A nanobody against a Sulfobacillus DUF488 protein, swap by swap

The target is a DUF488 domain-containing protein from Sulfobacillus: MRAILIARIKEGTPSDFYRILVDRLWPRGIRKDQTFWQEWLPEVAPSTQLRRYFHGHWDDLDTFRIRYLHELRNNTSSQLQRLFTLVQTRPVALLTFSRDIERSQVPILREFLKREAHDE

The starting binder, a nanobody numbered sequentially along its chain, is: QVQLQESGGGLVQPGGSLRLSCAASGDILRIILMGWYRQSPGKQRELVATIYGDGATEHVYSVKGRFTISRENAKNAWYLQMNSLKPEDTGVYYCHAKAIGEPKSWGQGTQVTVSS

The predicted pose of the binder on its target:
Amino acid sequence: MRAILIARIKEGTPSDFYRILVDRLWPRGIRKDQTFWQEWLPEVAPSTQLRRYFHGHWDDLDTFRIRYLHELRNNTSSQLQRLFTLVQTRPVALLTFSRDIERSQVPILREFLKREAHDE
Amino acid sequence: QVQLQESGGGLVQPGGSLRLSCAASGDILRIILMGWYRQSPGKQRELVATIYGDGATEHVYSVKGRFTISRENAKNAWYLQMNSLKPEDTGVYYCHAKAIGEPKSWGQGTQVTVSS
């Protein structure tokens, strides 16, 4: 399995890393012709309901993690299939607009991808 | 759990063709990769070809241009079309799959023998 980085949308990543936006909503202030990512996969992000719950309960990261992992395990979207192909075939950078990456969904998603794409 | 059954092996002359099939049953919606491995006498299993959940494929150099992995979603089946077979392709061919939340699944294997 290749490396998986996490970064904010405007942070630099090595040029051989494929940049993927994993937020559900398009970031405000970013034009469609001025993107910092190569692909946008909103359906791998937390559901609208979970995102709204977390916004109101931002100190409850344990519950957020449990619920987001449940959504990922039951996610049958083509975008999650696409994401697994990308991480299995090349280095990727998972991008978010969140100001605090460590409290966002992205570390949880990264760990999920690493766990499931591991050969054993 | 995903359960796999291979078929289509046999004896063939050099330059001939075979088509291997892998039928999957169980929870197939969460498969993120499917592939073929082979094991020659006295050697470890080696990857031959992979098809990913989004349909992308990869083949190892020694079979590229001769073998083609494909899938038929309606039948929950994956195939390995093997053309221009060589004696070096002789071995037991195993279908394998990885589904989210499950360990890797393997079939029982099908023998391919390329001999004059």

Every structure and outcome here is a computer prediction, not a laboratory measurement.

The first step swaps Tyr52→Leu and Asp54→Tyr in the binder's CDR2 loop. In summary, the prediction is a large setback, with no reliable pose. In the baseline, the best design so far, Tyr52 rests on the target's Thr85, Gln88 and Thr89, while Asp54 forms a salt bridge with its Arg82 and a hydrogen bond with Thr85. Removing both the ring and the charge probably undoes this patch, though neither swap can be blamed alone.

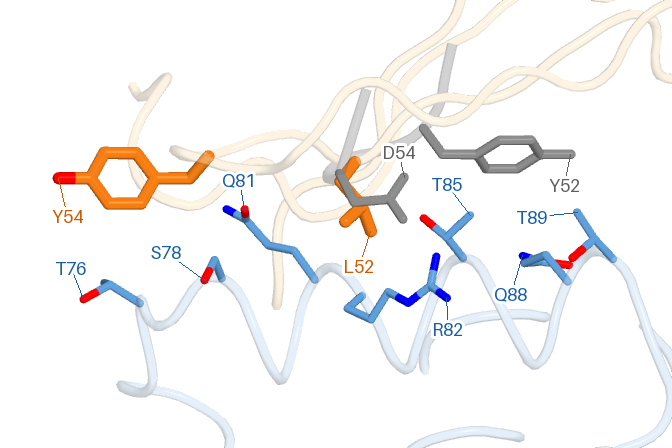
Tyr52→Leu and Asp54→Tyr near the target's Arg82, Thr85, Gln88 and Thr89, with old side chains gray, new ones orange and target residues blue. Here and below, any dashes link polar atoms that lie close in one sampled model; the discussion ignores those that don't recur across predictions.

Carrying Arg30→Lys in CDR1, the binder forms a predicted interaction that roughly matches the baseline's. Both side chains hydrogen-bond to the backbone of the target's Arg73, so either long, positive donor seems to serve. Arg30 stays.

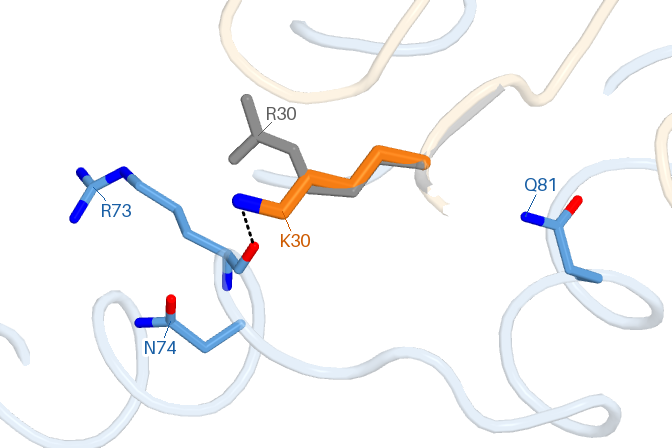
Arg30→Lys beside the target's Arg73, Asn74 and Gln81.

When Ile32→Thr in CDR1 and Lys104→Asn in CDR3 are introduced, the modelled complex is far weaker and its pose uncertain. Ile32 normally lies against the target's Phe84, and Lys104 pairs with its Asp119. Threonine offers less greasy surface and asparagine has no charge, so either loss could matter. Neither swap is kept.

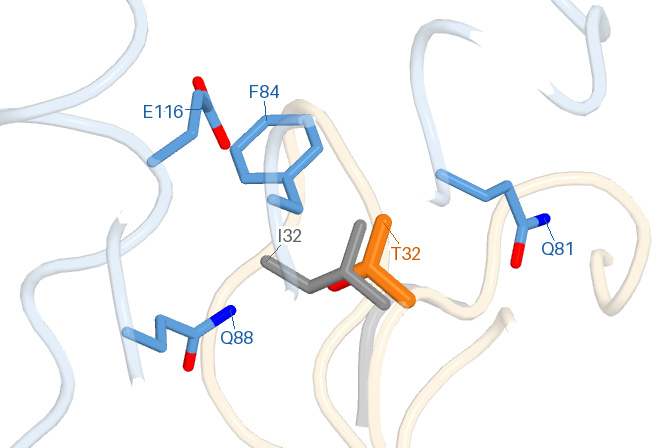
Ile32→Thr with the target's Gln81, Phe84, Gln88 and Glu116.

Should Asp54→Lys and the CDR3 swap Glu102→Asp be made, predicted recognition of the target deteriorates sharply, leaving no dependable pose. Glu102 only grazes the target's Glu116. The likelier cause is Lys54, which would put a positive charge where aspartate paired with the target's positive Arg82. The baseline stands.

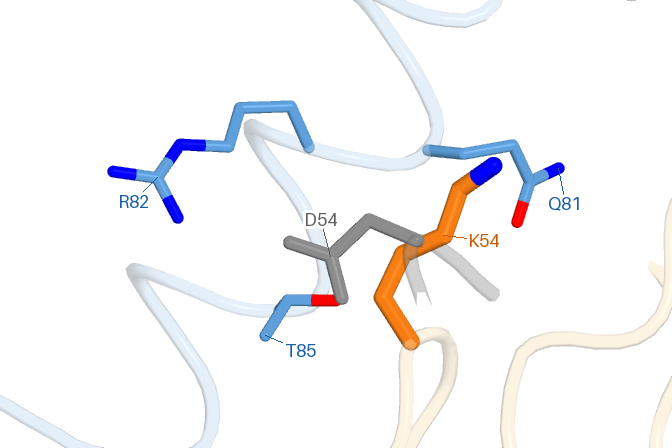
Asp54→Lys with the target's Gln81, Arg82 and Thr85.

Predicted binding with Gly101→Arg worsens greatly, and the binder cannot be placed with confidence. Gly101, in CDR3, hydrogen-bonds through its backbone to the target's Glu116. Arginine might seem a natural partner for that acid, but the loop may need glycine's small size or unusual backbone angles. Glycine stays.

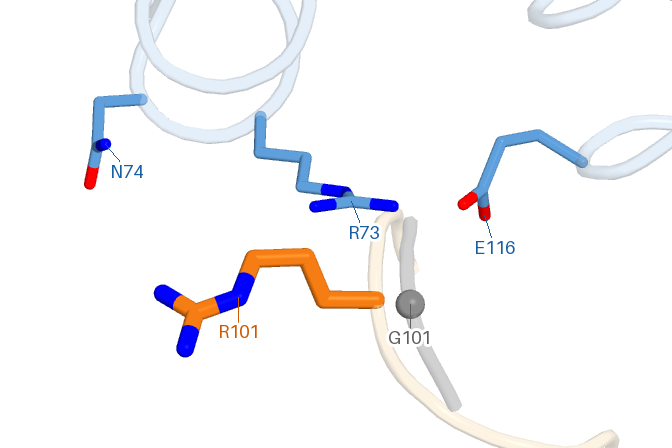
Gly101→Arg near the target's Arg73, Asn74 and Glu116.

For Glu58→Lys in CDR2, the predicted change is neutral. Glutamate just brushes the target's Thr89, while lysine sits near the like charge of its Arg2 at no evident cost. This position appears peripheral, and the swap is not adopted.

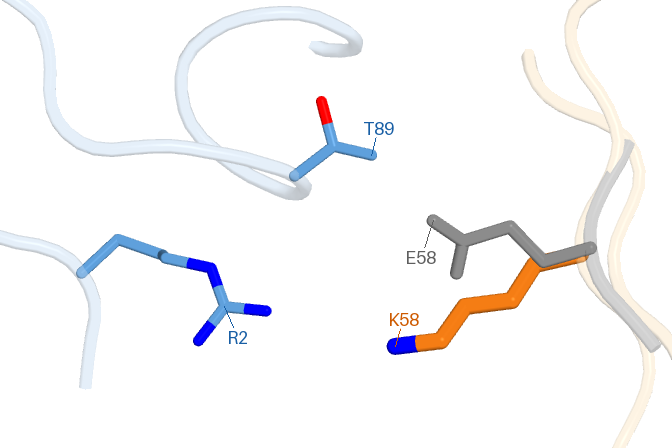
Glu58→Lys with the target's Arg2 and Thr89.

Carrying Ile32→Leu and the CDR2 swap Gly53→Ser, the binder is expected to hold the target more weakly than the baseline does. Leu32 keeps the target's Phe84 and adds its Gln81, against which Ser53 also settles, where glycine made little contact. Elsewhere, the binder's Leu33 gains Phe84, but Asp54 stops packing on Arg82, and Ile100 trades the target's Phe84 and Glu116 for Arg73. The new contacts apparently do not repay the disturbed ones, and both swaps are dropped.

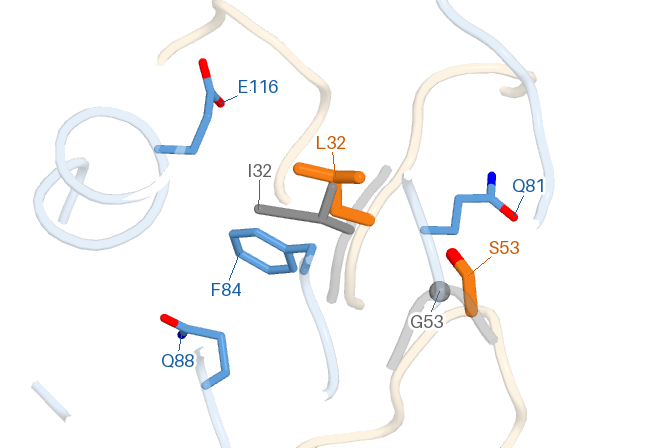
Ile32→Leu and Gly53→Ser with the target's Gln81, Phe84, Gln88 and Glu116.

When Asp54→Asn is introduced, the predicted complex is weaker. Asparagine is nearly the same shape but neutral. It still touches the target's Thr85, yet loses the hydrogen bond there and the salt bridge to Arg82. The pose shifts, taking the binder's Tyr52 off Thr85 and Thr89, despite new hydrogen bonds to the target's Asn75 and Asp119. This lone swap suggests that the negative charge helps position CDR2, and Asp54 stays.

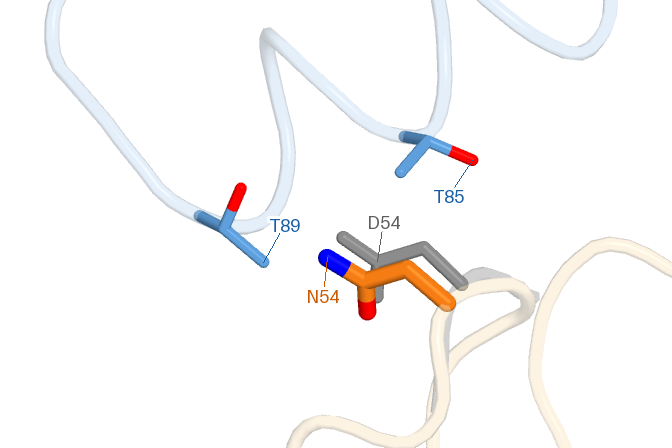
Asp54→Asn near the target's Thr85 and Thr89, with the old binder laid onto the new pose.

Should Ile32→Leu be combined with Tyr52→Asn, modelled recognition deteriorates. Leu32 spreads from the target's Phe84 onto Leu80 and Glu116, but Asn52 only skims the surface, no longer covering Thr85, Gln88 and Thr89. The binder shifts, and its Asp54 loses the salt bridge to Arg82. The missing ring is a plausible cause, although Leu32 has now appeared in two weaker designs. The baseline is unchanged.

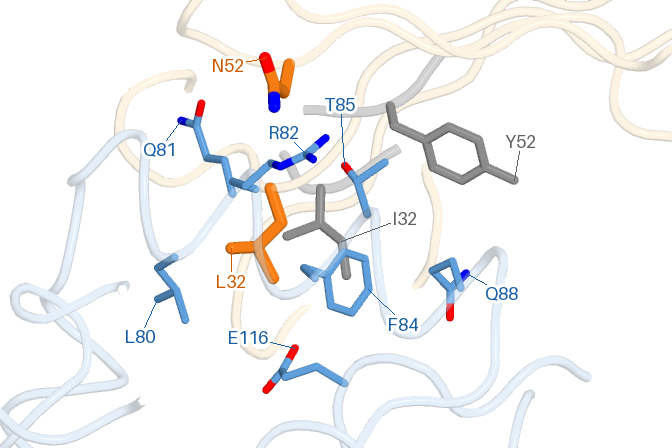
Ile32→Leu and Tyr52→Asn with the target's Leu80, Gln81, Phe84, Thr85 and Gln88.

Computed binding with Tyr52→Trp and Gly53→Asp worsens severely, and no trustworthy pose emerges. Tryptophan is aromatic but bulkier than tyrosine, and aspartate adds a charged side chain where glycine lay lightly against the target's Gln81 and Thr85. Either could crowd the helix carrying those residues. Both are discarded.

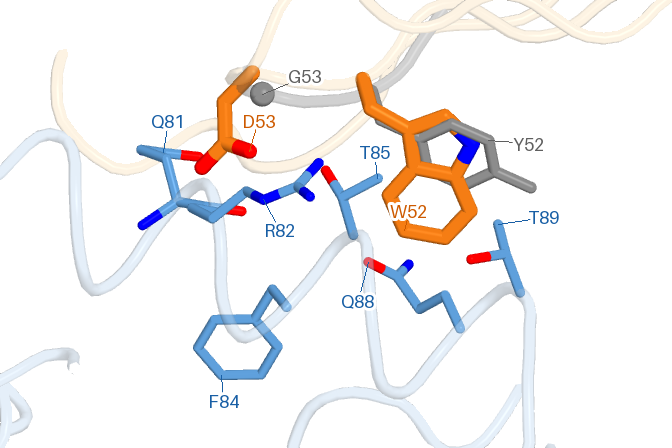
Tyr52→Trp and Gly53→Asp near the target's Gln81, Thr85, Gln88 and Thr89, with the variant laid onto the earlier pose.

The summary for Gly53→Tyr with Lys104→Arg is a predicted setback. Tyr53 reaches the target's Ser78 and Gln81, but the neighbouring Asp54 loses its hydrogen bond to Thr85 and its packing on Arg82. Arg104 keeps the positive charge without keeping the salt bridge to the target's Asp119. A side chain at 53 may displace Asp54, though no step tests this alone. The baseline remains.

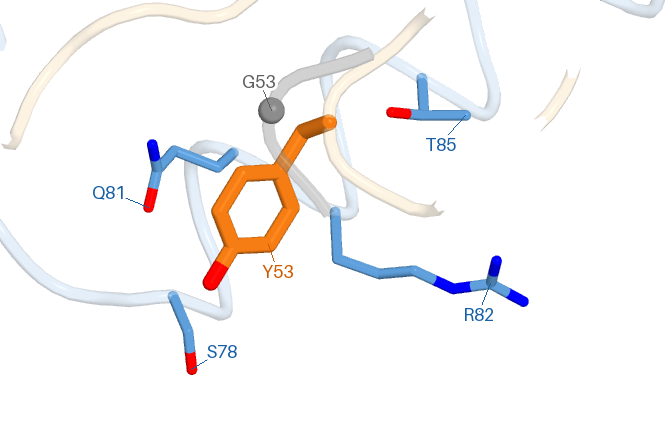
Gly53→Tyr with the target's Ser78, Gln81, Arg82 and Thr85.

Carrying Ile100→Leu in CDR3, the binder forms a weaker predicted interaction than the baseline. Isoleucine touches the target's Phe84, Phe112 and Glu116, whereas leucine misses Phe112, and the binder's Asp54 also ceases to pack on Arg82. The two side chains are equal in size but branch at different carbons, so shape seems to count here as well as hydrophobicity. Ile100 is retained.

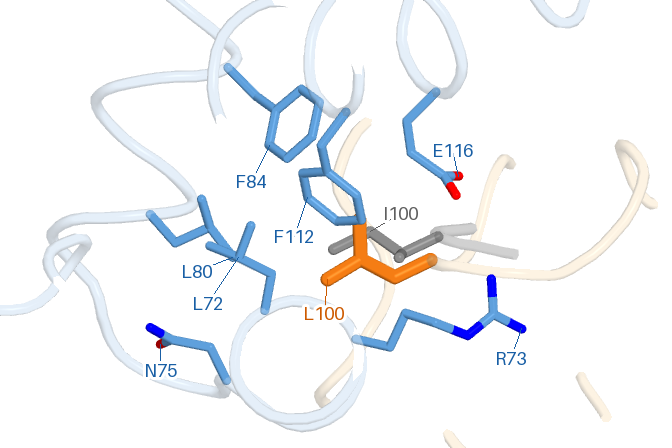
Ile100→Leu among the target's Leu80, Phe84, Phe112 and Glu116.

When Leu29→Arg and Leu33→Arg are introduced in CDR1, the modelled complex is tighter. Leu33 hardly reached the target's Gln88. Arg33 packs against it and hydrogen-bonds to it, bonds to the backbone of Ala117, and forms a salt bridge with Asp119. A long, positive side chain with several donors suits this polar, acidic patch. Arg29, meanwhile, loses the backbone hydrogen bond that leucine made to the target's Gln81. The contacts point to Arg33, though the swaps are not tested separately, and both enter the new baseline.

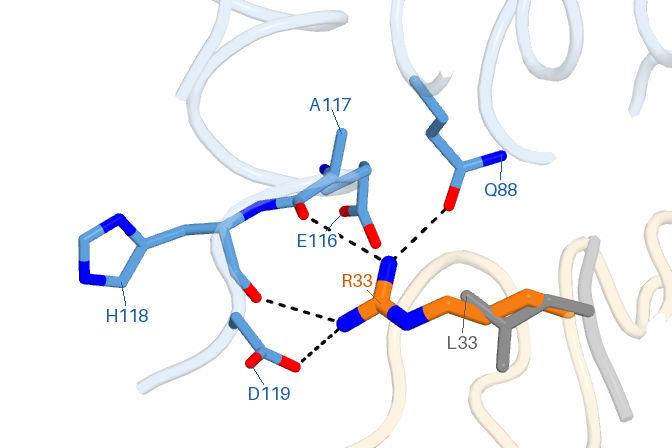
Leu33→Arg with the target's Gln88, Ala117 and Asp119.

Should Ile32→Gly be made, predicted recognition deteriorates drastically and the pose becomes unreliable. In the new baseline, Ile32 both leans on the target's Phe84 and hydrogen-bonds through its backbone to Gln88. Glycine removes the hydrophobic side chain and probably loosens the loop as well. Isoleucine stays.

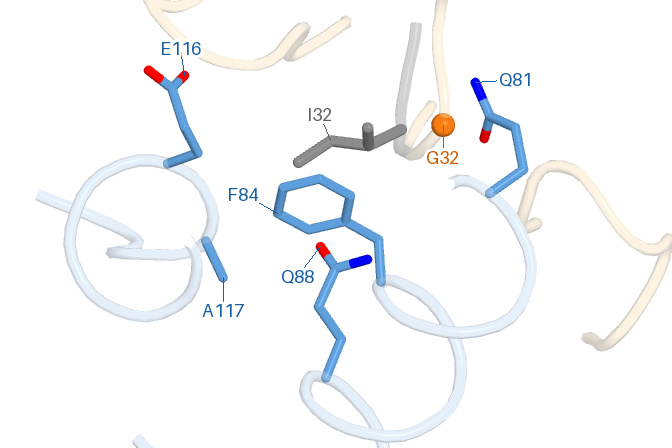
Ile32→Gly near the target's Phe84, Gln88 and Ala117, with the variant laid onto the earlier pose.

Expected binding with Arg33→Ser and Lys104→Pro worsens greatly. Serine is too short to replace arginine's bonds to the target's Gln88, Ala117 and Asp119, and proline touches Asp119 without pairing with it, so both salt bridges to that acid disappear. The binder's Ile32 also loses its bond to Gln88, and Lys98 and Ile100 stop packing on the target's Glu116. This fits an important role for Arg33, but proline may share the blame. Neither swap is kept.

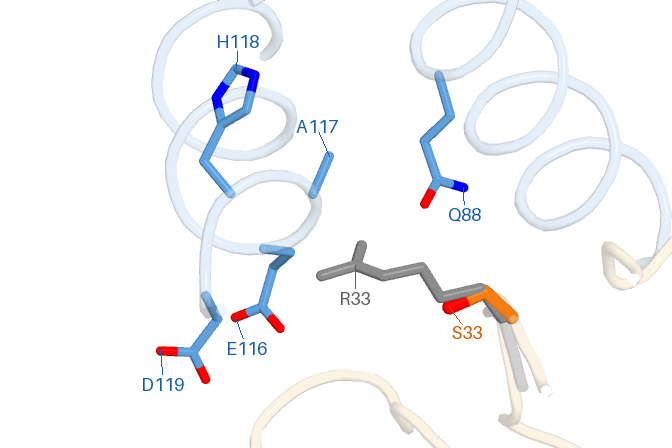
Arg33→Ser with the target's Gln88, Ala117 and Asp119.

For Ile31→Tyr in CDR1, the prediction is an improvement. Ile31 made a backbone hydrogen bond to the target's Gln81, which Tyr31 scarcely touches, while the neighbouring Ile32 gains packing on Gln88. Tyrosine's own contacts do not explain the gain, which may come from a change in how the loop sits. The swap joins the baseline.

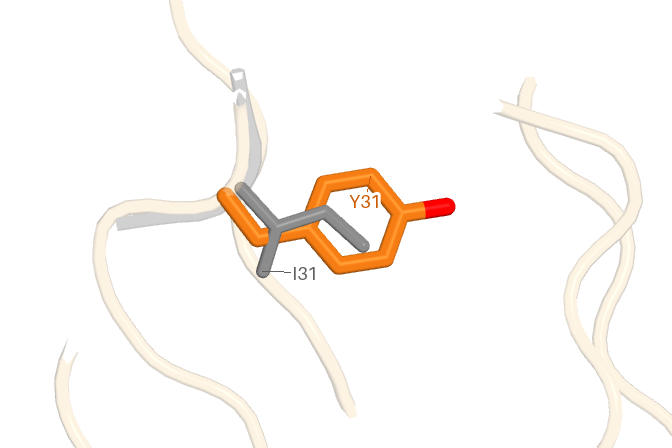
Ile31→Tyr, with no target residue close enough to be drawn.

The best design overall carries Leu29→Arg, Ile31→Tyr and Leu33→Arg. It has a confidently modelled interface and is predicted to bind far better than the starting nanobody: QVQLQESGGGLVQPGGSLRLSCAASGDIRRYIRMGWYRQSPGKQRELVATIYGDGATEHVYSVKGRFTISRENAKNAWYLQMNSLKPEDTGVYYCHAKAIGEPKSWGQGTQVTVSS

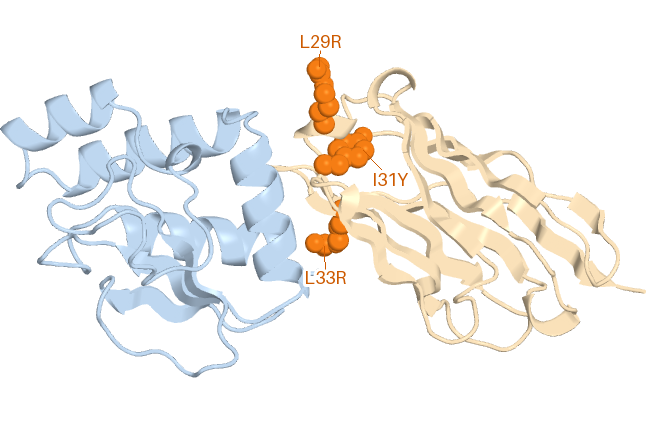
The whole final complex, with the target pale blue, the binder pale orange and the side chains that differ from the start as orange spheres.

The predictions favor a binder with a hydrophobic centre and well-matched charges around it. At the centre, isoleucines at binder positions 32 and 100 cover the target's Phe84, with Ile100 also reaching Phe112. On one side, the binder's Tyr52 lies across the target's Thr85, Gln88 and Thr89, and Asp54 supplies a negative charge for Arg82. On the other, the target's acids call for positive partners: the binder's Lys98 for Glu116, and Arg33 for Asp119, with further bonds to Gln88 and Ala117. Binder position 30 accepts arginine or lysine to reach the target's Arg73 backbone, and Tyr31 seems to help indirectly.

The predictions discourage neutralizing or reversing the binder's charge at 54, shrinking 32, using even leucine at 100, or putting arginine in place of Gly101. Replacing its Tyr52, Gly53 or Lys104, or shortening Arg33, also looks unfavorable, although that evidence comes only from paired swaps. Added contacts seem to offer little when they unsettle these anchors.